Client: What surface of the target does this binder cover?

Consultant: The target is a bacterial PilT domain protein. The 66-residue minibinder lies across a hydrophobic patch formed by a helix and nearby loops, with charged residues around the rim.

Client: Here is the target: MKLLLDTHIVLWWLGMPERLRPEVHRTIADSDNLVFFSAVNSWEIAIKVSLGKLPVLDLEEMHRDLEKDYIRPLPVLPEHTQALVDLPWLHKDPFDRLLLAQAQHEELTLVTRDEAILAYPVSLLQG

And here is the starting binder: MSEGAEILRSLLEKYAKGETSPNRVAFRIMYYLDEDLLSKEEARELLEEVLDEDDAEEFAAYVRRQ

Here is the predicted structure of the unmutated complex.
Amino acid sequence: MKLLLDTHIVLWWLGMPERLRPEVHRTIADSDNLVFFSAVNSWEIAIKVSLGKLPVLDLEEMHRDLEKDYIRPLPVLPEHTQALVDLPWLHKDPFDRLLLAQAQHEELTLVTRDEAILAYPVSLLQG
Amino acid sequence: MSEGAEILRSLLEKYAKGETSPNRVAFRIMYYLDEDLLSKEEARELLEEVLDEDDAEEFAAYVRRQ
Repeated sequence: MKLLLDTHIVLWWLGMPERLRPEVHRTIADSDNLVFFSAVNSWEIAIKVSLGKLPVLDLEEMHRDLEKDYIRPLPVLPEHTQALVDLPWLHKDPFDRLLLAQAQHEELTLVTRDEAILAYPVSLLQG
Repeated sequence: MSEGAEILRSLLEKYAKGETSPNRVAFRIMYYLDEDLLSKEEARELLEEVLDEDDAEEFAAYVRRQ
């Protein structure tokens, strides 16, 4: 499978992996799968850190922690932002909307805990 | 001492040995405080007990803001 993690899944993976459904944890950890974190995840985290809402001490080290677990960086491209035009307004979070657009365009399965996102026409794995 | 405190102590000991990253520690503290699995006082006491002052201060600053 080709997976894209939403931000809550990234944070749970790093800090409280027992919160993930066991099958989701196994799927992310399976070396036969390609797993990505997005620049969108990093952007959302950086904003929350700058506002004092998350305790990330070093963002570059966080990226290295993810890469040590074989979770690969996915850049944001203009094609991803263009895909937002056709994305229904079922969910208002701009970070989640861009992740959904990336997942759709790159044909990735989005791993998310948000049941509201299940209504989108994108491959999803509920975390 | 709570179950969360015992788990955090173990993680802090790994951190002091260089066996885990500061972000994993910080996220664990965040989740345990948010879910009431660990009190702010327990977190502060463990940080002071297990880590040197420089390392503990960065995590302690986060705990104080909560």

How do they meet, and how is each mutant judged?

Consultant: The binder's second helix makes most of the contacts, reaching target residues L11 to R19 on one side and L54 to D69 on the other. All structures and outcomes here come from computational prediction, with no measurement behind them.

Client: What does S21->K do, in the loop before that helix?

Consultant: It underperforms the start in silico. Binder S21 hydrogen-bonds to target D65. Lysine could in principle pair with that acid, but this mutant cannot be placed reliably on the target, so the contacts leave the drop unexplained.

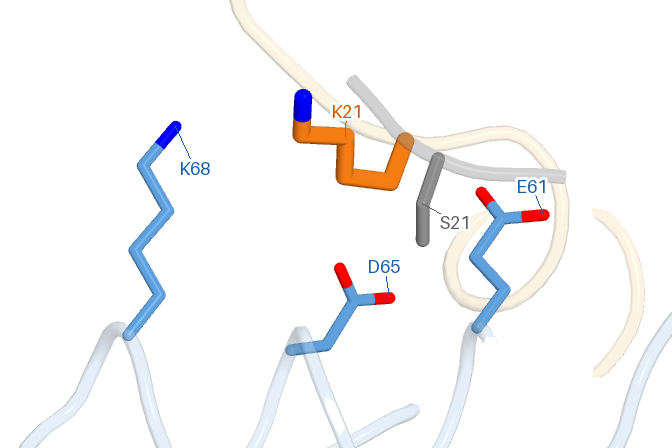
Binder S21->K near target E61, D65 and K68, with the old side chain gray, the new one orange and target residues blue. Throughout, dashed lines are the polar contacts of just the one model drawn; the discussion ignores those that don't recur across predictions.

Client: And N23->D + Y32->N, both in the second helix?

Consultant: That is a poorer predicted binder than the start. Binder N23 hydrogen-bonds to the backbone of target L57 and D58, while binder Y32 rests against target M16. The new arrangement is uncertain. Aspartate loses the amide's hydrogen-bond donor and brings negative charge near target acids, which may hurt, but either edit could be responsible.

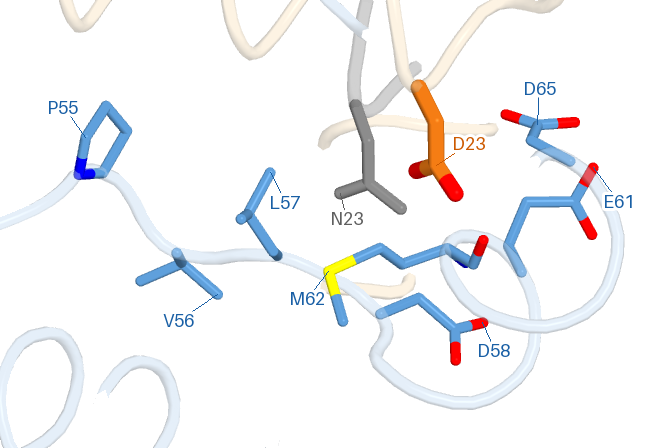
Binder N23->D beside target L57, D58, E61 and D65.

Client: How about S21->L + N23->R + F59->L?

Consultant: It also underperforms in silico, with no dependable binding geometry. It replaces the hydrogen-bonding side chains of binder S21 and N23, along with the fourth-helix ring that touches target L57. Their separate effects are unknown.

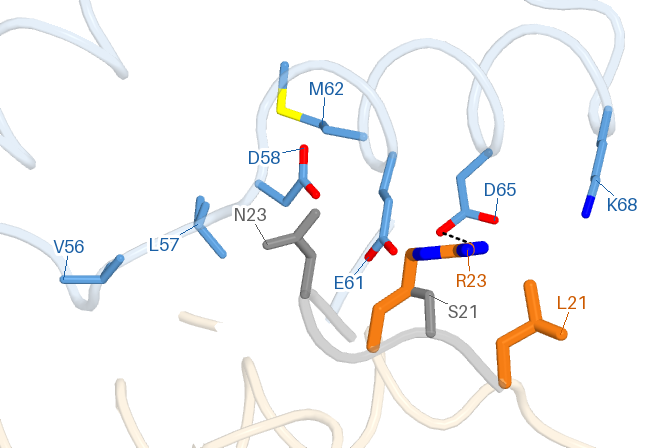
Binder N23->R and S21->L near target L57, D58, E61 and D65.

Client: What about F59->L + R65->H?

Consultant: It is about level with the start in silico, so the start remains the running best. Binder F59 contacts target L57, and R65, in the binder's tail, only grazes target G52. Neither seems decisive here, though the mutant's placement is uncertain.

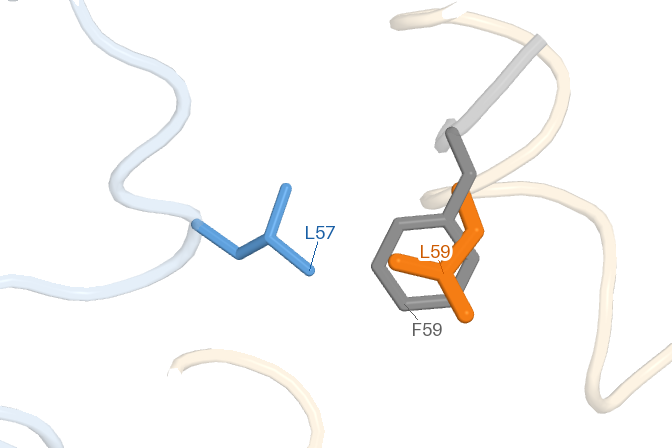
Binder F59->L next to target L57.

Client: What happens with F27->I + Y62->W?

Consultant: This mutant outperforms the start in silico and becomes the running best. In the second helix, binder F27 touches target L11, L14, P55 and V56, whereas the smaller isoleucine sits against L14 and G15. In the binder's tail, tryptophan covers target L54 as well as the P55 that tyrosine reaches. Binder R28 also gains contact with target M16, and binder Q66 bonds to the backbone of target G52. A smaller central residue and a broader ring at the edge may seat the binder better, but neither edit is tested alone.

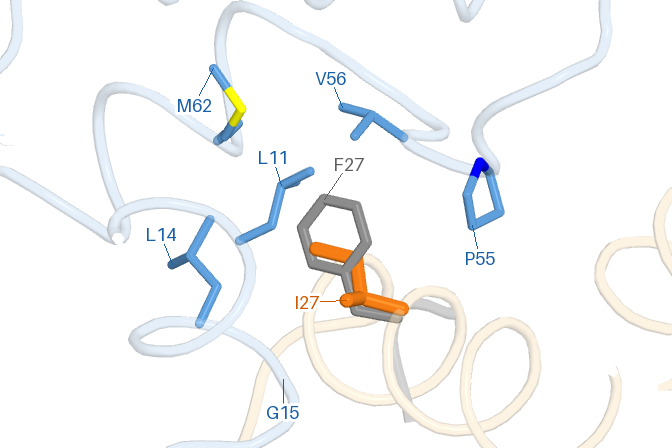
Binder F27->I among target L11, L14, G15, P55 and V56.

Client: With those carried forward, what does N23->Q + R28->H give?

Consultant: A poorer predicted binder than the running best. Binder N23 bonds to the backbone of target L57 and D58. Binder R28 bonds to the backbone of target G15, touches M16 and forms a salt bridge with E18. The new contacts are unresolved, but glutamine may be too long for the first site, and histidine too short and weakly charged for the second.

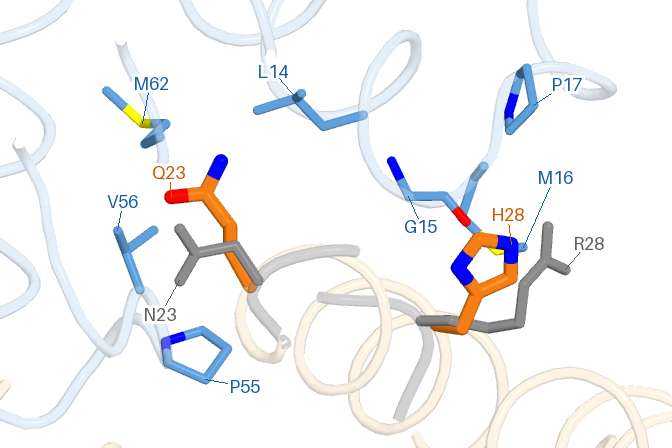
Binder N23->Q + R28->H, overlaid on the earlier design's pose, near target L14, G15, M16 and V56.

Client: And N23->D + R24->Q?

Consultant: It underperforms by a wide margin in silico and has no trustworthy placement. Besides changing the backbone-bonding asparagine, it removes binder R24, which lies against target L14 and pairs with D69. Adding a negative charge while removing a positive one probably suits this acidic rim poorly.

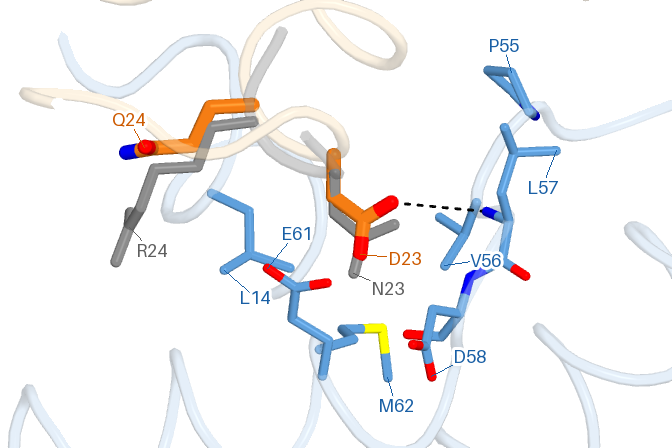
Binder N23->D + R24->Q near target L14, L57, D58 and E61.

Client: How does A26->I + Y31->E fare?

Consultant: It is a far poorer predicted binder. In the second helix, binder A26 meets target P55, and binder Y31 covers target L11, W12 and M16. Where the mutant sits is unclear. Isoleucine may crowd the proline, and glutamate would put a charge on a greasy surface.

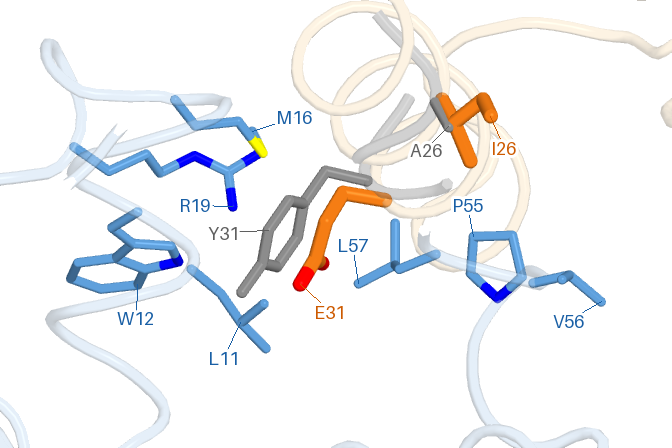
Binder Y31->E and A26->I with target L11, W12, M16 and P55.

Client: What about Y32->T alone?

Consultant: It outperforms the running best in silico and is kept. Tyrosine lies against target M16, which threonine hardly reaches. At the other end of the helix, binder S21 and the backbone of binder N23 gain hydrogen bonds to target E61, while binder Q66 loses its bond to target G52. Removing the ring may let the helix settle differently.

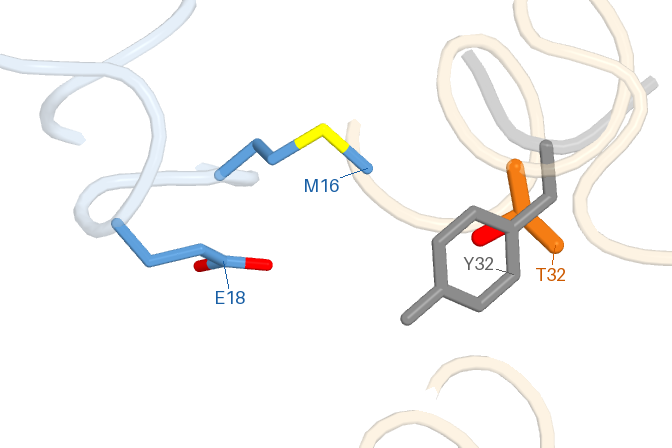
Binder Y32->T beside target M16 and E18.

Client: What comes of R24->Q + Y31->F + E48->R?

Consultant: In silico, it underperforms. Glutamine gives up binder R24's salt bridge to target D69 and only brushes L14 and G15, and several contacts with target E61 disappear. Phenylalanine keeps the tyrosine's contacts with target H8, L11, W12 and M16, while position 48, in the binder's third helix, has no steady contact either way. The lost arginine is a plausible cause, though it is not isolated.

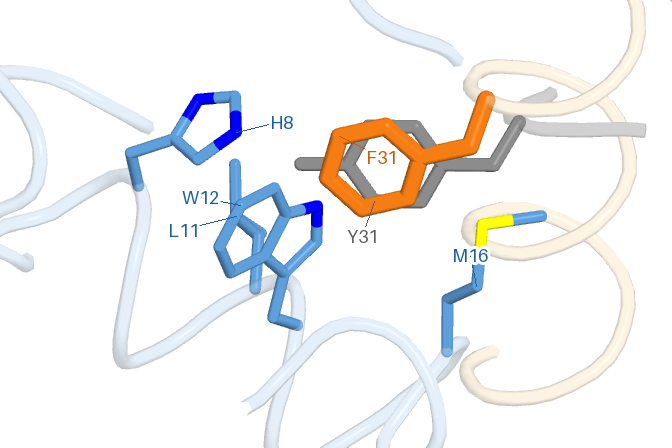
Binder Y31->F against target H8, L11, W12 and M16.

Client: And S21->K + Y31->F + A43->I?

Consultant: This is a better predicted binder, and all three edits carry forward. Binder K21 trades serine's hydrogen bonds for a salt bridge to target D65, despite the like charge of target K68 nearby. Binder F31 keeps the same partners, and position 43 stays off the interface. Binder W62 gains bonds to the backbone of target G52 and L54, while binder R24 loses its bridge to target D69. Since S21->K alone underperforms in the starting design, its effect may depend on context, or its companions may outweigh it.

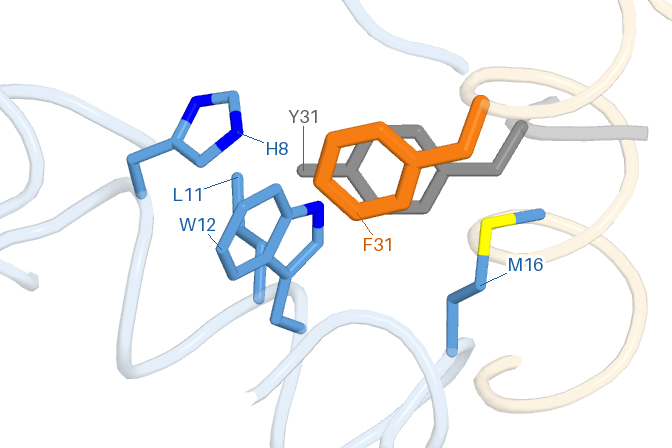
Binder Y31->F with target H8, L11, W12 and M16 around it.

Client: What does A26->I + L37->Q do?

Consultant: It underperforms heavily in silico. Binder I26 reaches target L57 as well as P55, but binder W62 loses its backbone bonds and its packing against target L54. Binder loop position 37 only skims target M16 and R19, before and after. Extra bulk at 26 may wedge the binder away from the target loop, which would fit both mutants containing that edit.

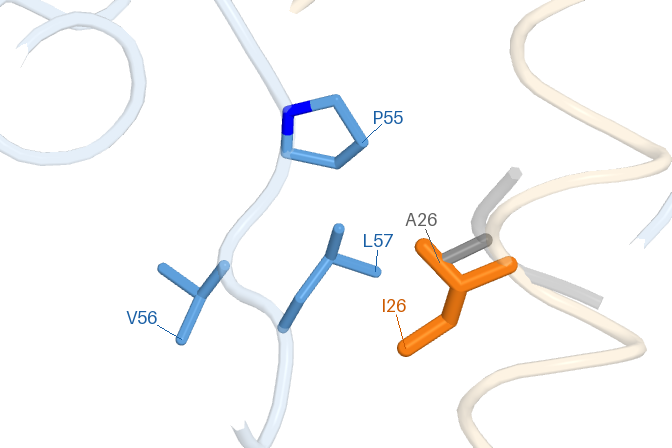
Binder A26->I facing target P55, V56 and L57.

Client: How about I27->K + E35->I?

Consultant: The result is a much poorer predicted binder, with no reliable docking. Binder I27 nestles among target L11, L14, G15 and L57, and binder E35, at the helix's end, pairs with target R19. Burying a lysine and removing that salt bridge could both be costly.

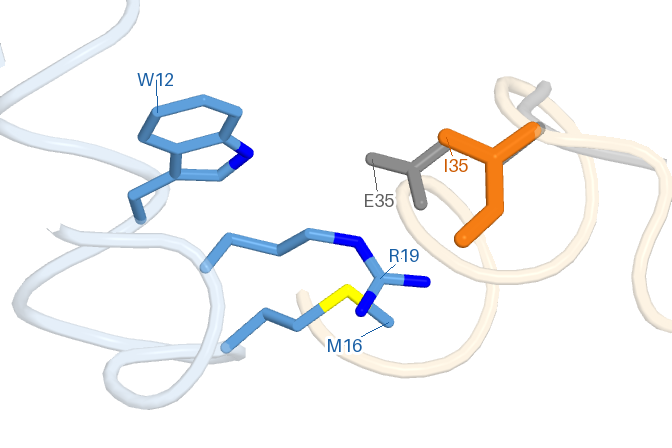
Binder E35->I, overlaid on the earlier design's pose, near target W12, M16 and R19.

Client: And R24->M + M30->I + Q66->H?

Consultant: That mutant underperforms sharply in silico. Methionine touches target L14 but lacks arginine's bond to its backbone. Binder I30 still meets target L54 and P55, and the binder's terminal H66 keeps the bond to target G52 while adding packing against G52 and K53. Binder I27 loses target L57, and binder E35 loses its packing against target R19. These modest shifts do not readily explain so large a drop.

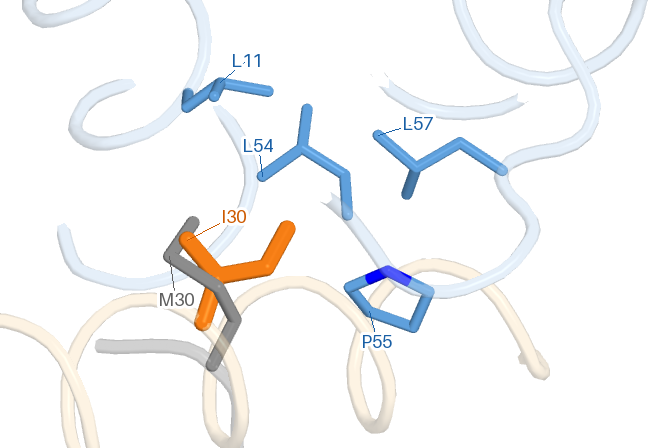
Binder M30->I near target L11, L54, P55 and L57.

Client: What about D52->S + A60->L?

Consultant: It outperforms in silico and becomes the running best. Neither binder position, 52 in a loop or 60 in the fourth helix, steadily touches the target before or after. Yet binder R24 now lies against target L14 and bridges to D65 and D69, while binder W62 loses its backbone bonds. The benefit is presumably indirect, perhaps through helix packing or reduced negative charge.

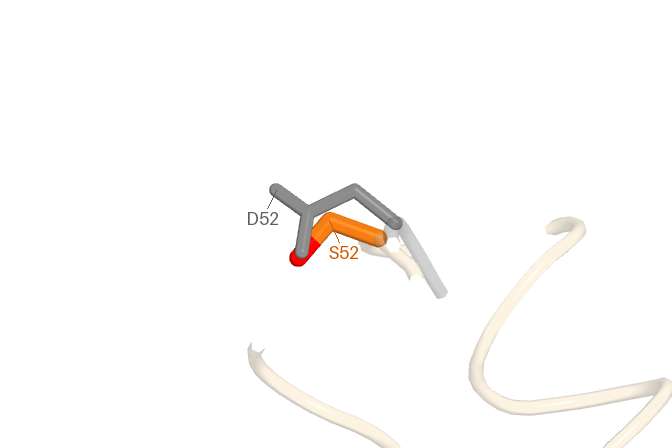
Binder D52->S, with no target residue close enough to be drawn.

Client: How does N23->Y + M30->G compare?

Consultant: It is a poorer predicted binder. Tyrosine spreads over target L14, L57, E61, M62 and D65 and hydrogen-bonds to D65, but asparagine's bond to the D58 backbone is gone. Glycine leaves target L54 and P55 almost untouched where methionine covers them, and binder R24 loses its bridge to target D69.

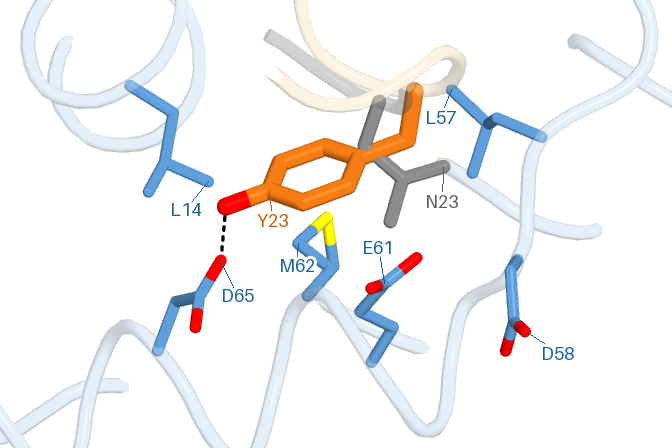
Binder N23->Y among target L14, L57, D58, E61, M62 and D65.

Client: And N23->Y by itself?

Consultant: It too underperforms the running best in silico, so the glycine is not needed for a drop. Tyrosine makes the same new contacts and again forfeits the bond to target D58. Binder R24 loses target D69, and binder M30 loses target P55. The large ring seems to gain its contacts at its neighbours' expense.

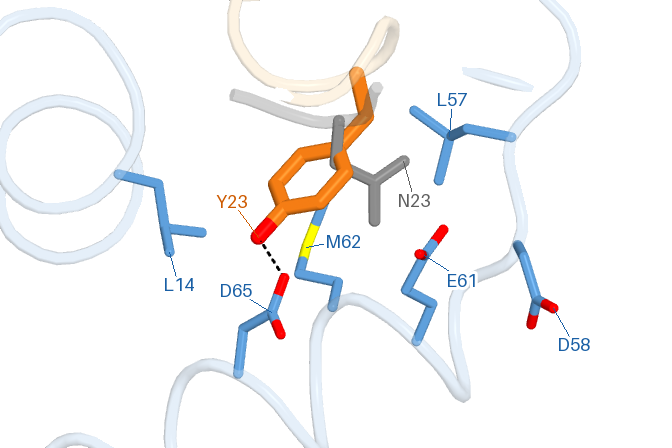
Binder N23->Y beside target L57, D58, E61 and D65.

Client: Which design is best overall?

Consultant: The one carrying S21->K + F27->I + Y31->F + Y32->T + A43->I + D52->S + A60->L + Y62->W. It is a far better predicted binder than the start, with a confidently modelled interface.

Its sequence is: MSEGAEILRSLLEKYAKGETKPNRVAIRIMFTLDEDLLSKEEIRELLEEVLSEDDAEEFLAWVRRQ

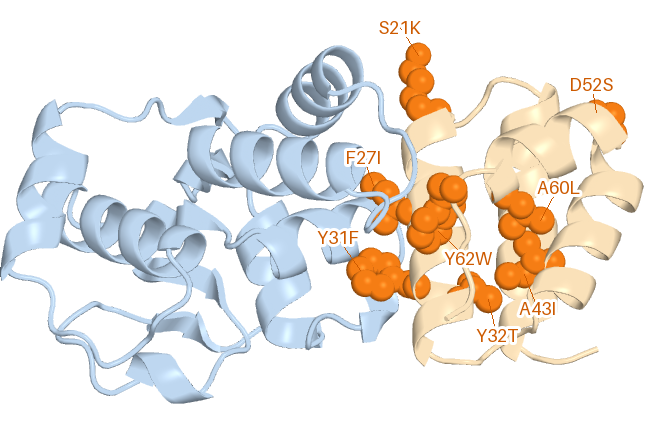
The final complex, with the target pale blue, the binder pale orange and side chains that differ from the start as orange spheres.

Client: So what does this target want from a binder?

Consultant: The predictions favor a helix with a hydrophobic centre. Binder I27 fits against target L11, L14, G15 and L57, and an aromatic ring at binder 31 covers target H8, L11, W12 and M16. Binder M30 and W62 cover target L54 and P55, with a small alanine at binder 26 beside them. At binder 32, threonine is favored over tyrosine.

Around that centre, they favor matched polar groups: binder N23 for the backbone of target D58, binder R24 for target D65 and D69, binder R28 for target E18 and the G15 backbone, and binder E35 for target R19. Lysine at binder 21 can pair with the acidic rim, though its own benefit is unproven.

They disfavor replacing N23, adding bulk at 26, putting charge at 27 or 31, and giving up the charged residues at 24, 28 and 35. Apart from N23->Y, those warnings rest on combined edits, so each position's share is an inference.